Side-chain swaps in a minibinder against a DUF1893 protein

Target, a DUF1893 domain-containing protein from Oscillospiraceae: MTDAQLHELLKDNGYTLAVLKGDQVVFHSQERGLKPLYQLYRQQPELLRDSVIADKVTGKAAAVLAVLGGAKEVYSDLISEHAFQVLESGGVKTRYGGKAPYIINRTKTGMCPMETLVMDAASPEEGAARLIEFFEGLKEKQNGTEKNERH

Starting binder, 94 residues: SDESRRKLRRLARRMVRFFSRMARENPEEFREQLKEAAKGAGESDAAKAFAKALRKVQDVDLDDEEEVDEAADLFLDYWMKMAEEEGIADDDDQ

Computed backbone of the complex, before any changes:
């Protein structure tokens, strides 16, 4: 599929994320944020292998997951500079509508929190390890009986 | 869960160092981040928490472990509020 076709696929269906194999959509989400791609990476990583990922907004955290998932191509309506460099260094073909220095969070209050977690990671593997620590840590903190960490 | 709490705090300290260095080395960009966070503070508890964390970190002494930990706790509070607002955390127990 061309850039224009992938853009229209996202727009016409209201998708924020679509994963394709052989021009067939094998996964999609309308949910904002990194969580759908993260869950796909953890729970169904086979769907990412040799895939084309169409993403409305691709930050460095998403790029890390795409590289480690073995995606062959990413199309983004908007990509961050850091995400672009991760994809290119990881051998993932990269196409986009626009590129920005940073991905701004959805309330437009500053840099996206997921970006700050991985900004200074030395490798995709280190970035993914931080993302796993973050998502698992949030889940455990909400479910656990542990006291506030401020002490 | 102690290991998970320790890992989250370590990640929060990374954010403290990152934004403190930004404030020192690229003050125009830091001021833009704070300005945008302050704009959103009336709209969400997460944005309010982020603005508070950024205000704290601009004066943090990175060699003072207590100041770094205090700032890290503000970033943890931001993450918890963000998770509640974004639905990032699993709520299966509710």
């Amino acid at each position: 599929m061309t850039d224009a076709q992938l853009h229209e696929l996202l727009k016409d269906n209201g998708y924020t994320l679509a994963v394709l194999k052989g021009d067939q959509v094998v996964f999609h989400s309308q949910e904002r944020g990194l969580k759908p791609l993260y869950q796909l990476y953890r729970q169904q990583p086979e769907l990412l292998r040799d895939s084309v990922i169409a993403d409305k907004v691709t930050g460095k955290a998403a790029a890390v997951l795409a590289v480690l998932g073995g995606a062959k191509e990413v199309y983004s309506d908007l990509i961050s500079e850091h995400a672009f460099q991760v994809l290119e260094s990881g051998g993932v073909k990269t196409r986009y509508g626009g590129k920005a220095p940073y991905i701004i969070n959805r309330t437009k209050t500053g840099m996206c929190p997921m970006e700050t977690l991985v900004m200074d990671a030395a490798s995709p593997e280190e970035g993914a390890a931080r993302l796993i620590e973050f998502f698992e840590g949030l889940k455990e903190k909400q479910n656990g009986t542990e006291k506030n960490e401020r002490h | 869960s102690d290991e998970s709490r320790r890992k989250l705090r370590r990640l929060a300290r990374r954010m403290v160092r990152f934004f403190s260095r930004m404030a020192r080395e690229n003050p125009e960009e830091f001021r833009e981040q704070l300005k945008e966070a302050a704009k959103g503070a009336g709209e969400s508890d997460a944005a309010k928490a982020f603005a508070k964390a950024l205000r704290k970190v601009q004066d943090v002494d990175l060699d003072d472990e207590e100041e770094v930990d205090e700032a890290a706790d503000l970033f943890l509070d931001y993450w918890m509020k963000m998770a509640e607002e974004e639905g990032i955390a699993d709520d299966d127990d509710q």

The site combines a helical surface, including target P113, T116, L117, F134 and L138, with the loop around T109 and M111. Charged D120, R130, E133 and E140 border it. Binder helices 1 and 4 cover the helical surface, helix 2 meets the loop, and the tail reaches target K35 and Q142. Throughout, K35 and residues numbered above 100 are the target's, and all others are the binder's.

Every structure and binding effect here is a computed prediction, and nothing has been measured. Each candidate is built on and compared with the working design, initially the starting binder, and only advantageous swaps carry forward.

I88L is predicted to be tolerated, with no gain. In the tail, I88 rests against target F135 and L138. Leucine only grazes these and K35 as the binder shifts, apparently with little consequence.

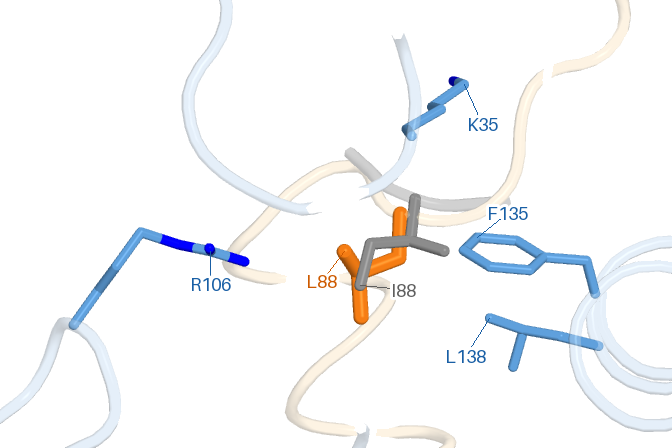
I88L beside target K35, F135 and L138, with the old side chain gray, the new one orange and target residues blue. Throughout, dashed lines are the polar contacts of just the one model drawn; only those that persist from model to model count as bonds in the text.

S4N is predicted to be damaging. S4, early in helix 1, hydrogen-bonds to target E140. The candidate cannot be placed reliably on the target, so its contacts offer no explanation.

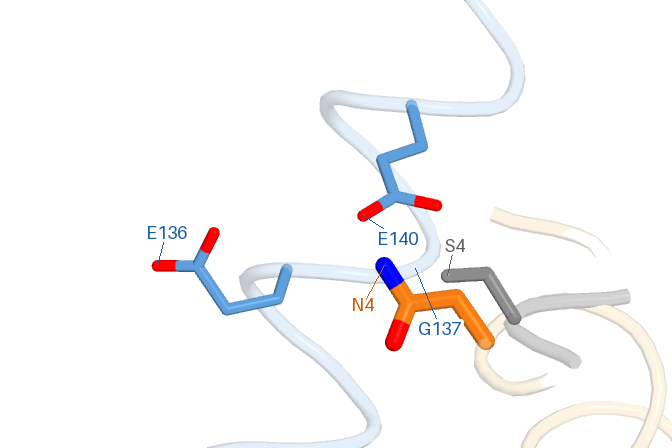
S4N, laid onto the earlier design's pose, near target E136, G137 and E140.

For R14V/E36M, the predicted effect is neutral. In helix 1, valine gives up the salt bridge to target D120 but also removes a positive charge beside R130. In helix 2, M36 lies along I104 and K108 to G110, a stretch that glutamate hardly reaches. The binder moves, forming salt bridges from K7 to E140 and R21 to D120 while losing some contact with F135 and L138. Gains and losses may cancel.

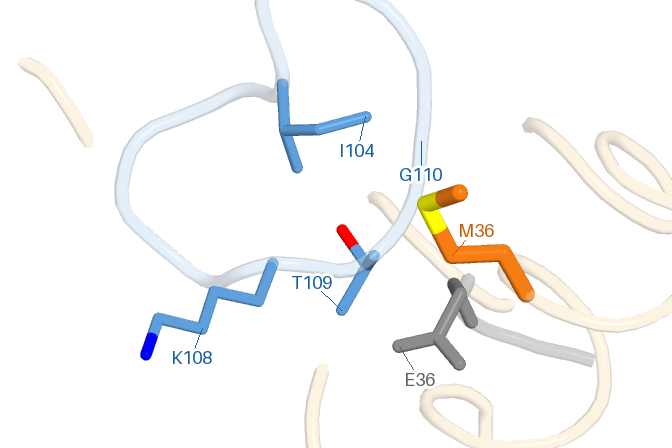
E36M with target I104, K108, T109 and G110.

S44I is predicted to be tolerated without benefit. This loop serine has no lasting target contact, and in a shifted pose isoleucine merely brushes K108 and T109, probably burying little surface.

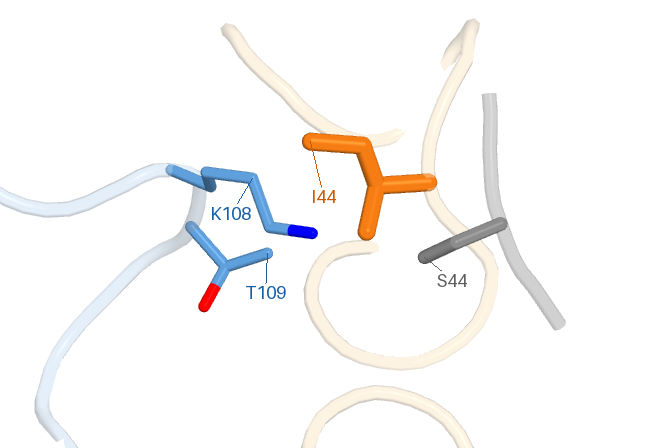
S44I near target K108 and T109.

Together, S4N/R14V are predicted to be advantageous, and they enter the working design. The binder repositions, with N4 hydrogen-bonding to the backbone of target G137 and lying against E140. V14 meets L117 and R130, replacing arginine's mix of attraction and repulsion with nonpolar contact. Since S4N alone is damaging and R14V with E36M is neutral, the benefit seems to depend on the combination.

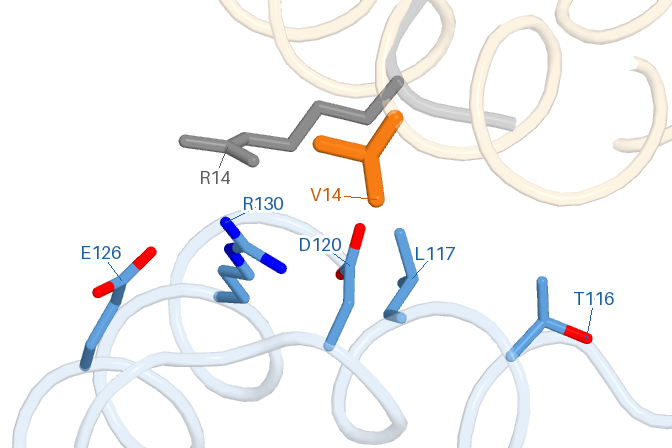
R14V among target T116, L117, D120, E126 and R130.

The prediction for F18I/S44N/D93H is damaging. In helix 1, the F18 ring spans target M111, T116 and M119, whereas isoleucine reaches only T116. The pose changes, and V14 leaves L117 and R130. Positions 44 and 93 have at most faint contacts before and after, so losing the ring is the likeliest cause, though it is not isolated.

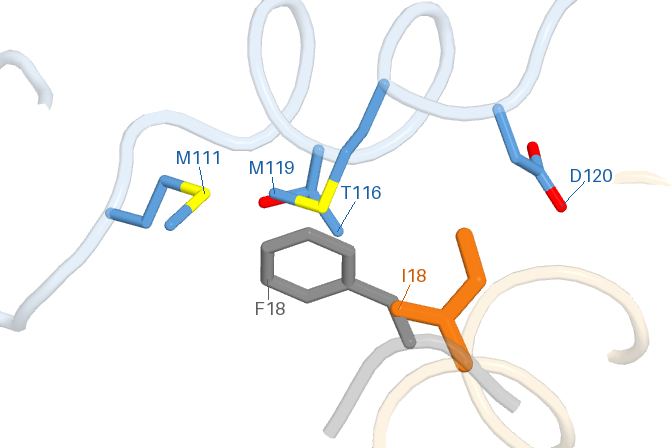
F18I with target M111, T116, M119 and D120.

K7R/M15F/E36M is predicted to be advantageous and becomes part of the working design. In helix 1, F15 keeps methionine's contacts with target P113 and T116 and adds L117, plausibly covering this largely nonpolar patch more fully. R7 just reaches E133, where lysine has no steady partner, and position 36 moves from R106 to K108. The swaps share the credit.

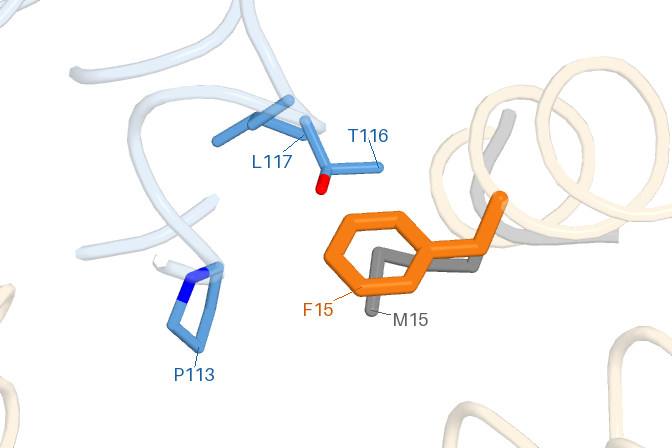
M15F against target P113, T116 and L117.

M82W is predicted to be advantageous by itself and is kept. In helix 4, methionine here touches only target P113, while tryptophan extends to M114 and F134. The broad ring probably buries hydrophobic surface that the narrower chain leaves open.

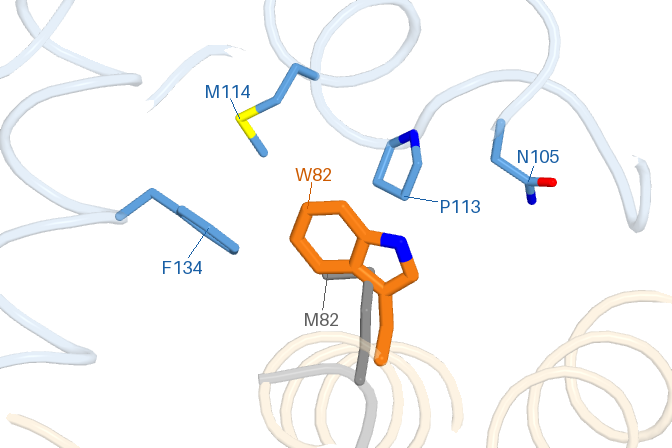
M82W with target N105, P113, M114 and F134.

L11W is predicted to be severely damaging. L11, in helix 1, sits among target L117, R130, E133 and F134. Tryptophan gains a hydrogen bond to E133 but loses F134, and neighbouring V14 comes away from R130. The position seems to fit a compact hydrophobic side chain better than a large ring.

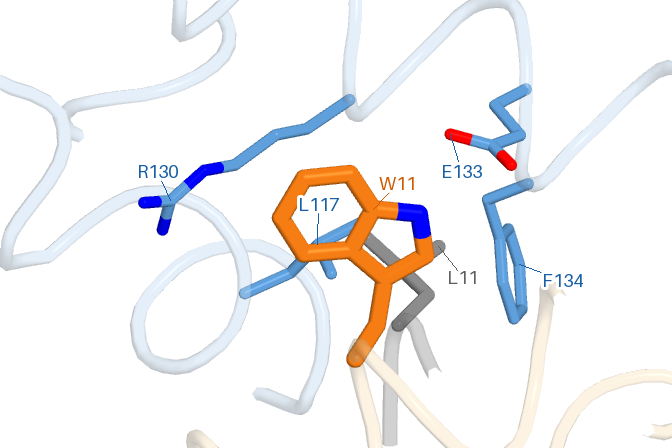
L11W among target L117, R130, E133 and F134.

With R7Y/D90G, the predicted effect is severely damaging. Tyrosine lies against target E133 as arginine does, and in the tail G90 forms a backbone hydrogen bond to Q142, which aspartate only skims. These contacts do not explain the drop. Losing a positive charge near an acidic surface or making the tail more flexible could contribute.

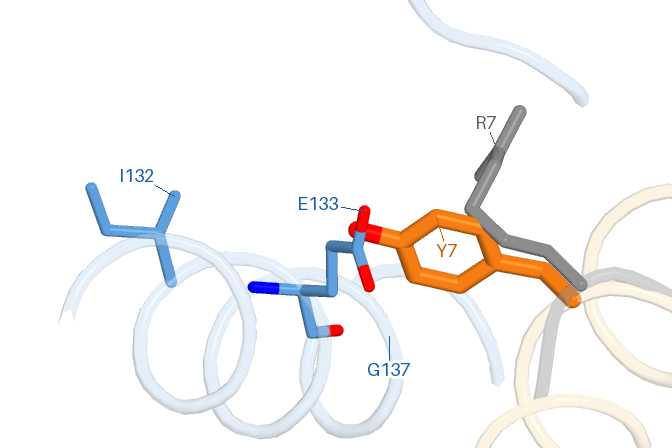
R7Y near target I132, E133 and G137.

L11K/W82Y is predicted to be damaging. K11 forms a salt bridge with target E133 and still touches F134, but leaves L117 and R130. Y82 keeps P113 and M114 and exchanges F134 for C112. Binder W79 also loses L117. Poorer coverage of the hydrophobic centre may outweigh the new charge pair, with either swap potentially responsible.

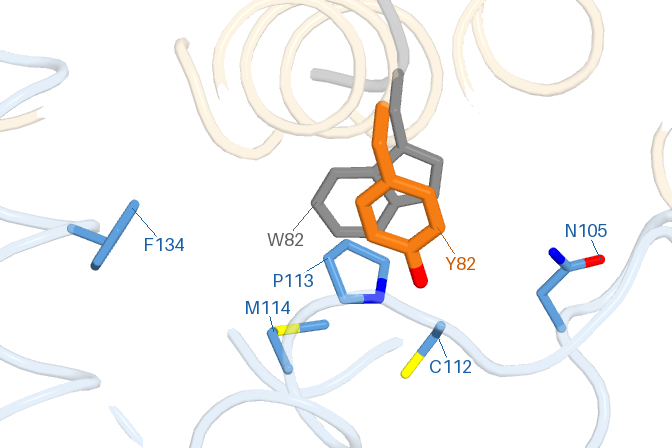
W82Y with target N105, C112, P113, M114 and F134.

The tail pair I88L/A89I is predicted to be advantageous and joins the working design. Position 88 trades target F135 for K35 and L138, and I89 reaches L138, where alanine only skims Q142. The added hydrophobic cover is a plausible reason. I88L alone is neutral in the starting binder, which points toward A89I or the pairing, although the background has changed.

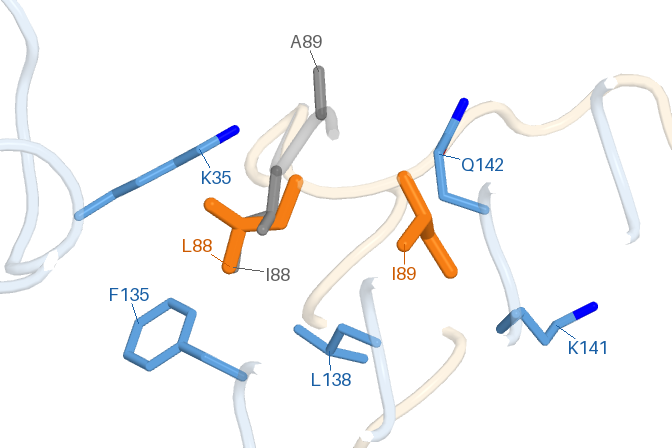
I88L/A89I with target K35, F135, L138, K141 and Q142.

For F19M/F50K/L88V, the prediction is severely damaging. In helix 1, M19 keeps little of phenylalanine's contact with target T116, and V88 touches F135 in place of K35 and L138. K50, in helix 3, gains hydrogen bonds to the backbone of T109 and M111, but N4 loses G137 and R7 loses a salt bridge it has by now formed with E140. The damage cannot be assigned to one swap.

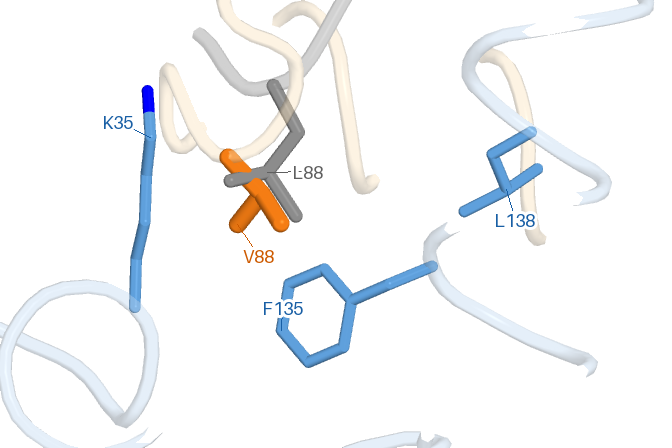
L88V near target K35, F135 and L138.

S44I/F50Y is predicted to be advantageous, so both swaps are retained. I44 gains contact with target T107, and Y50 settles against T109 and G110, which phenylalanine scarcely reaches. Both appear to add cover along the target loop. The earlier neutral result for S44I hints that tyrosine matters, but does not isolate it in this background.

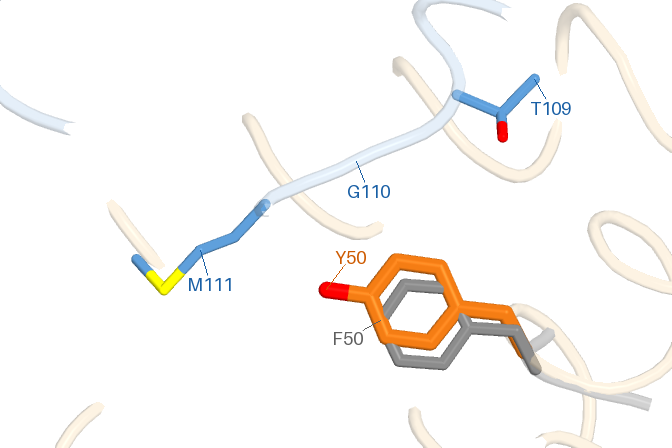
F50Y beside target T109, G110 and M111.

E86Y is predicted to be damaging. At the end of helix 4, E86 forms a salt bridge with target R106. Tyrosine still touches the arginine but cannot balance its charge, which likely accounts for part of the loss. Nearby, L88 loses L138 and D90 loses a hydrogen bond to Q142.

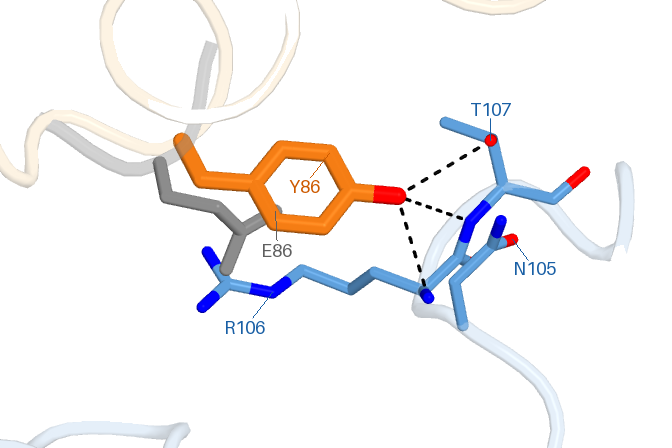
E86Y with target N105, R106 and T107.

E3M/Q33V is predicted to be severely damaging. Position 3 has no stable target contact with either side chain. Q33, in helix 2, hydrogen-bonds to target Y102 and the backbone of M111. Valine is too short and has no polar group to replace these bonds, making Q33V the probable cause.

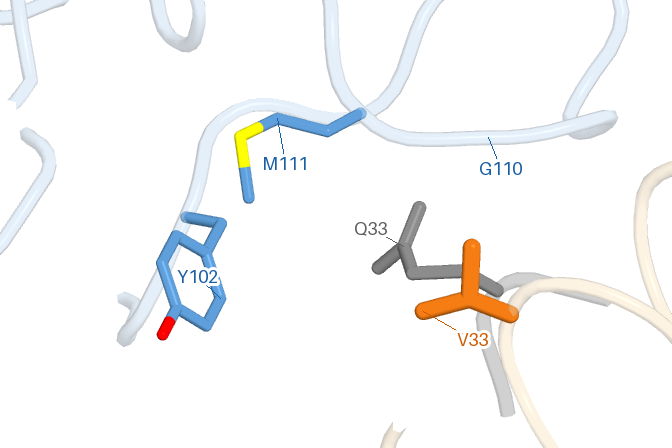
Q33V near target Y102, G110 and M111.

D90N is predicted to be tolerated, with no appreciable change. Asparagine loses aspartate's side-chain hydrogen bond to target Q142 but keeps the backbone bond and close contact. A negative charge seems unnecessary here.

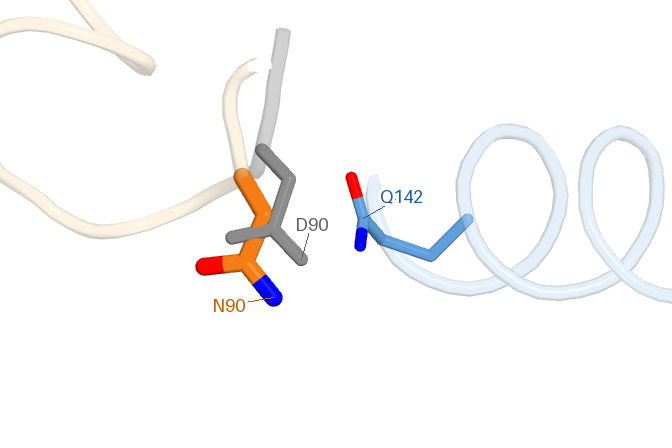
D90N beside target Q142.

The predicted effect of S1T/L88A is damaging. S1 makes only a glancing contact with target E140, which threonine loses. L88 nestles among K35, F135 and L138, whereas alanine holds none of them, and the binder shifts. The shortened side chain at 88 is the likelier explanation.

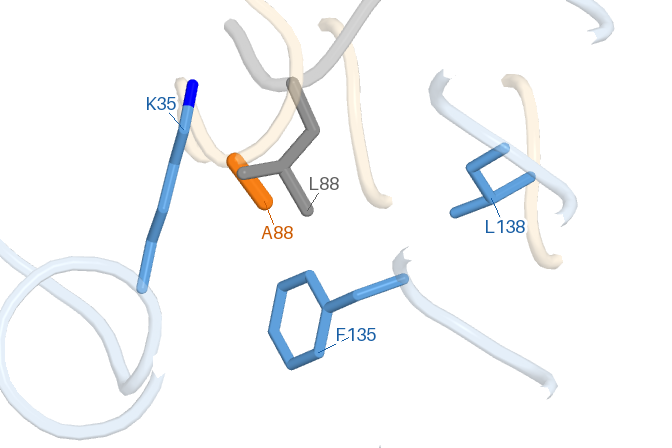
L88A with target K35, F135 and L138.

The best design carries S4N/K7R/R14V/M15F/E36M/S44I/F50Y/M82W/I88L/A89I. It is predicted to be strongly advantageous over the starting binder, and its interface is modelled with confidence.

Its sequence: SDENRRRLRRLARVFVRFFSRMARENPEEFREQLKMAAKGAGEIDAAKAYAKALRKVQDVDLDDEEEVDEAADLFLDYWMKWAEEEGLIDDDDQ

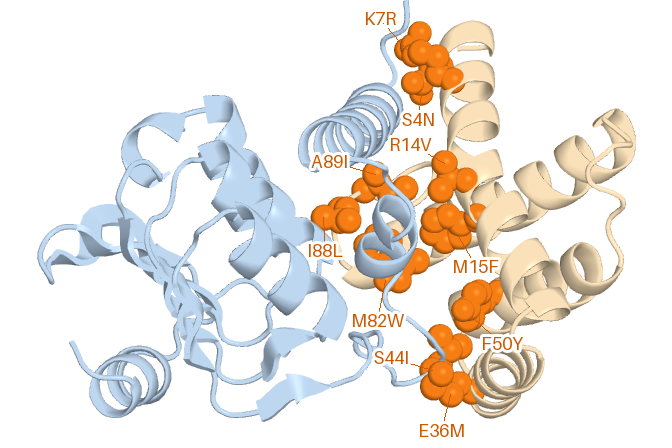
The whole final complex, with the target pale blue, the binder pale orange and side chains that differ from the start as orange spheres.

The predictions favor a hydrophobic centre with side chains sized to each position. Binder L11 suits the space between target L117 and F134, with a small V14 alongside. Aromatic F15, F18 and F19 cover the surface around T116, and W79 and W82 meet F134. The gain from W82 is the only one traced to a single swap. In the tail, L88 and I89 supply aliphatic bulk against L138, while M36, I44 and Y50 line the target loop from T107 to G110.

Around this centre, the predictions favor matched polar partners: Q33 for target Y102 and the M111 backbone, E86 for R106, and R7 for E140. N4 reaches the G137 backbone but is favored only alongside V14, and position 90 accepts aspartate or asparagine. They disfavor tryptophan at 11 and tyrosine at 86. On the less certain evidence of combined swaps, they also argue against lysine at 11, removing the rings at 18 or 19, shrinking 82 or 88, and replacing Q33 with a nonpolar residue.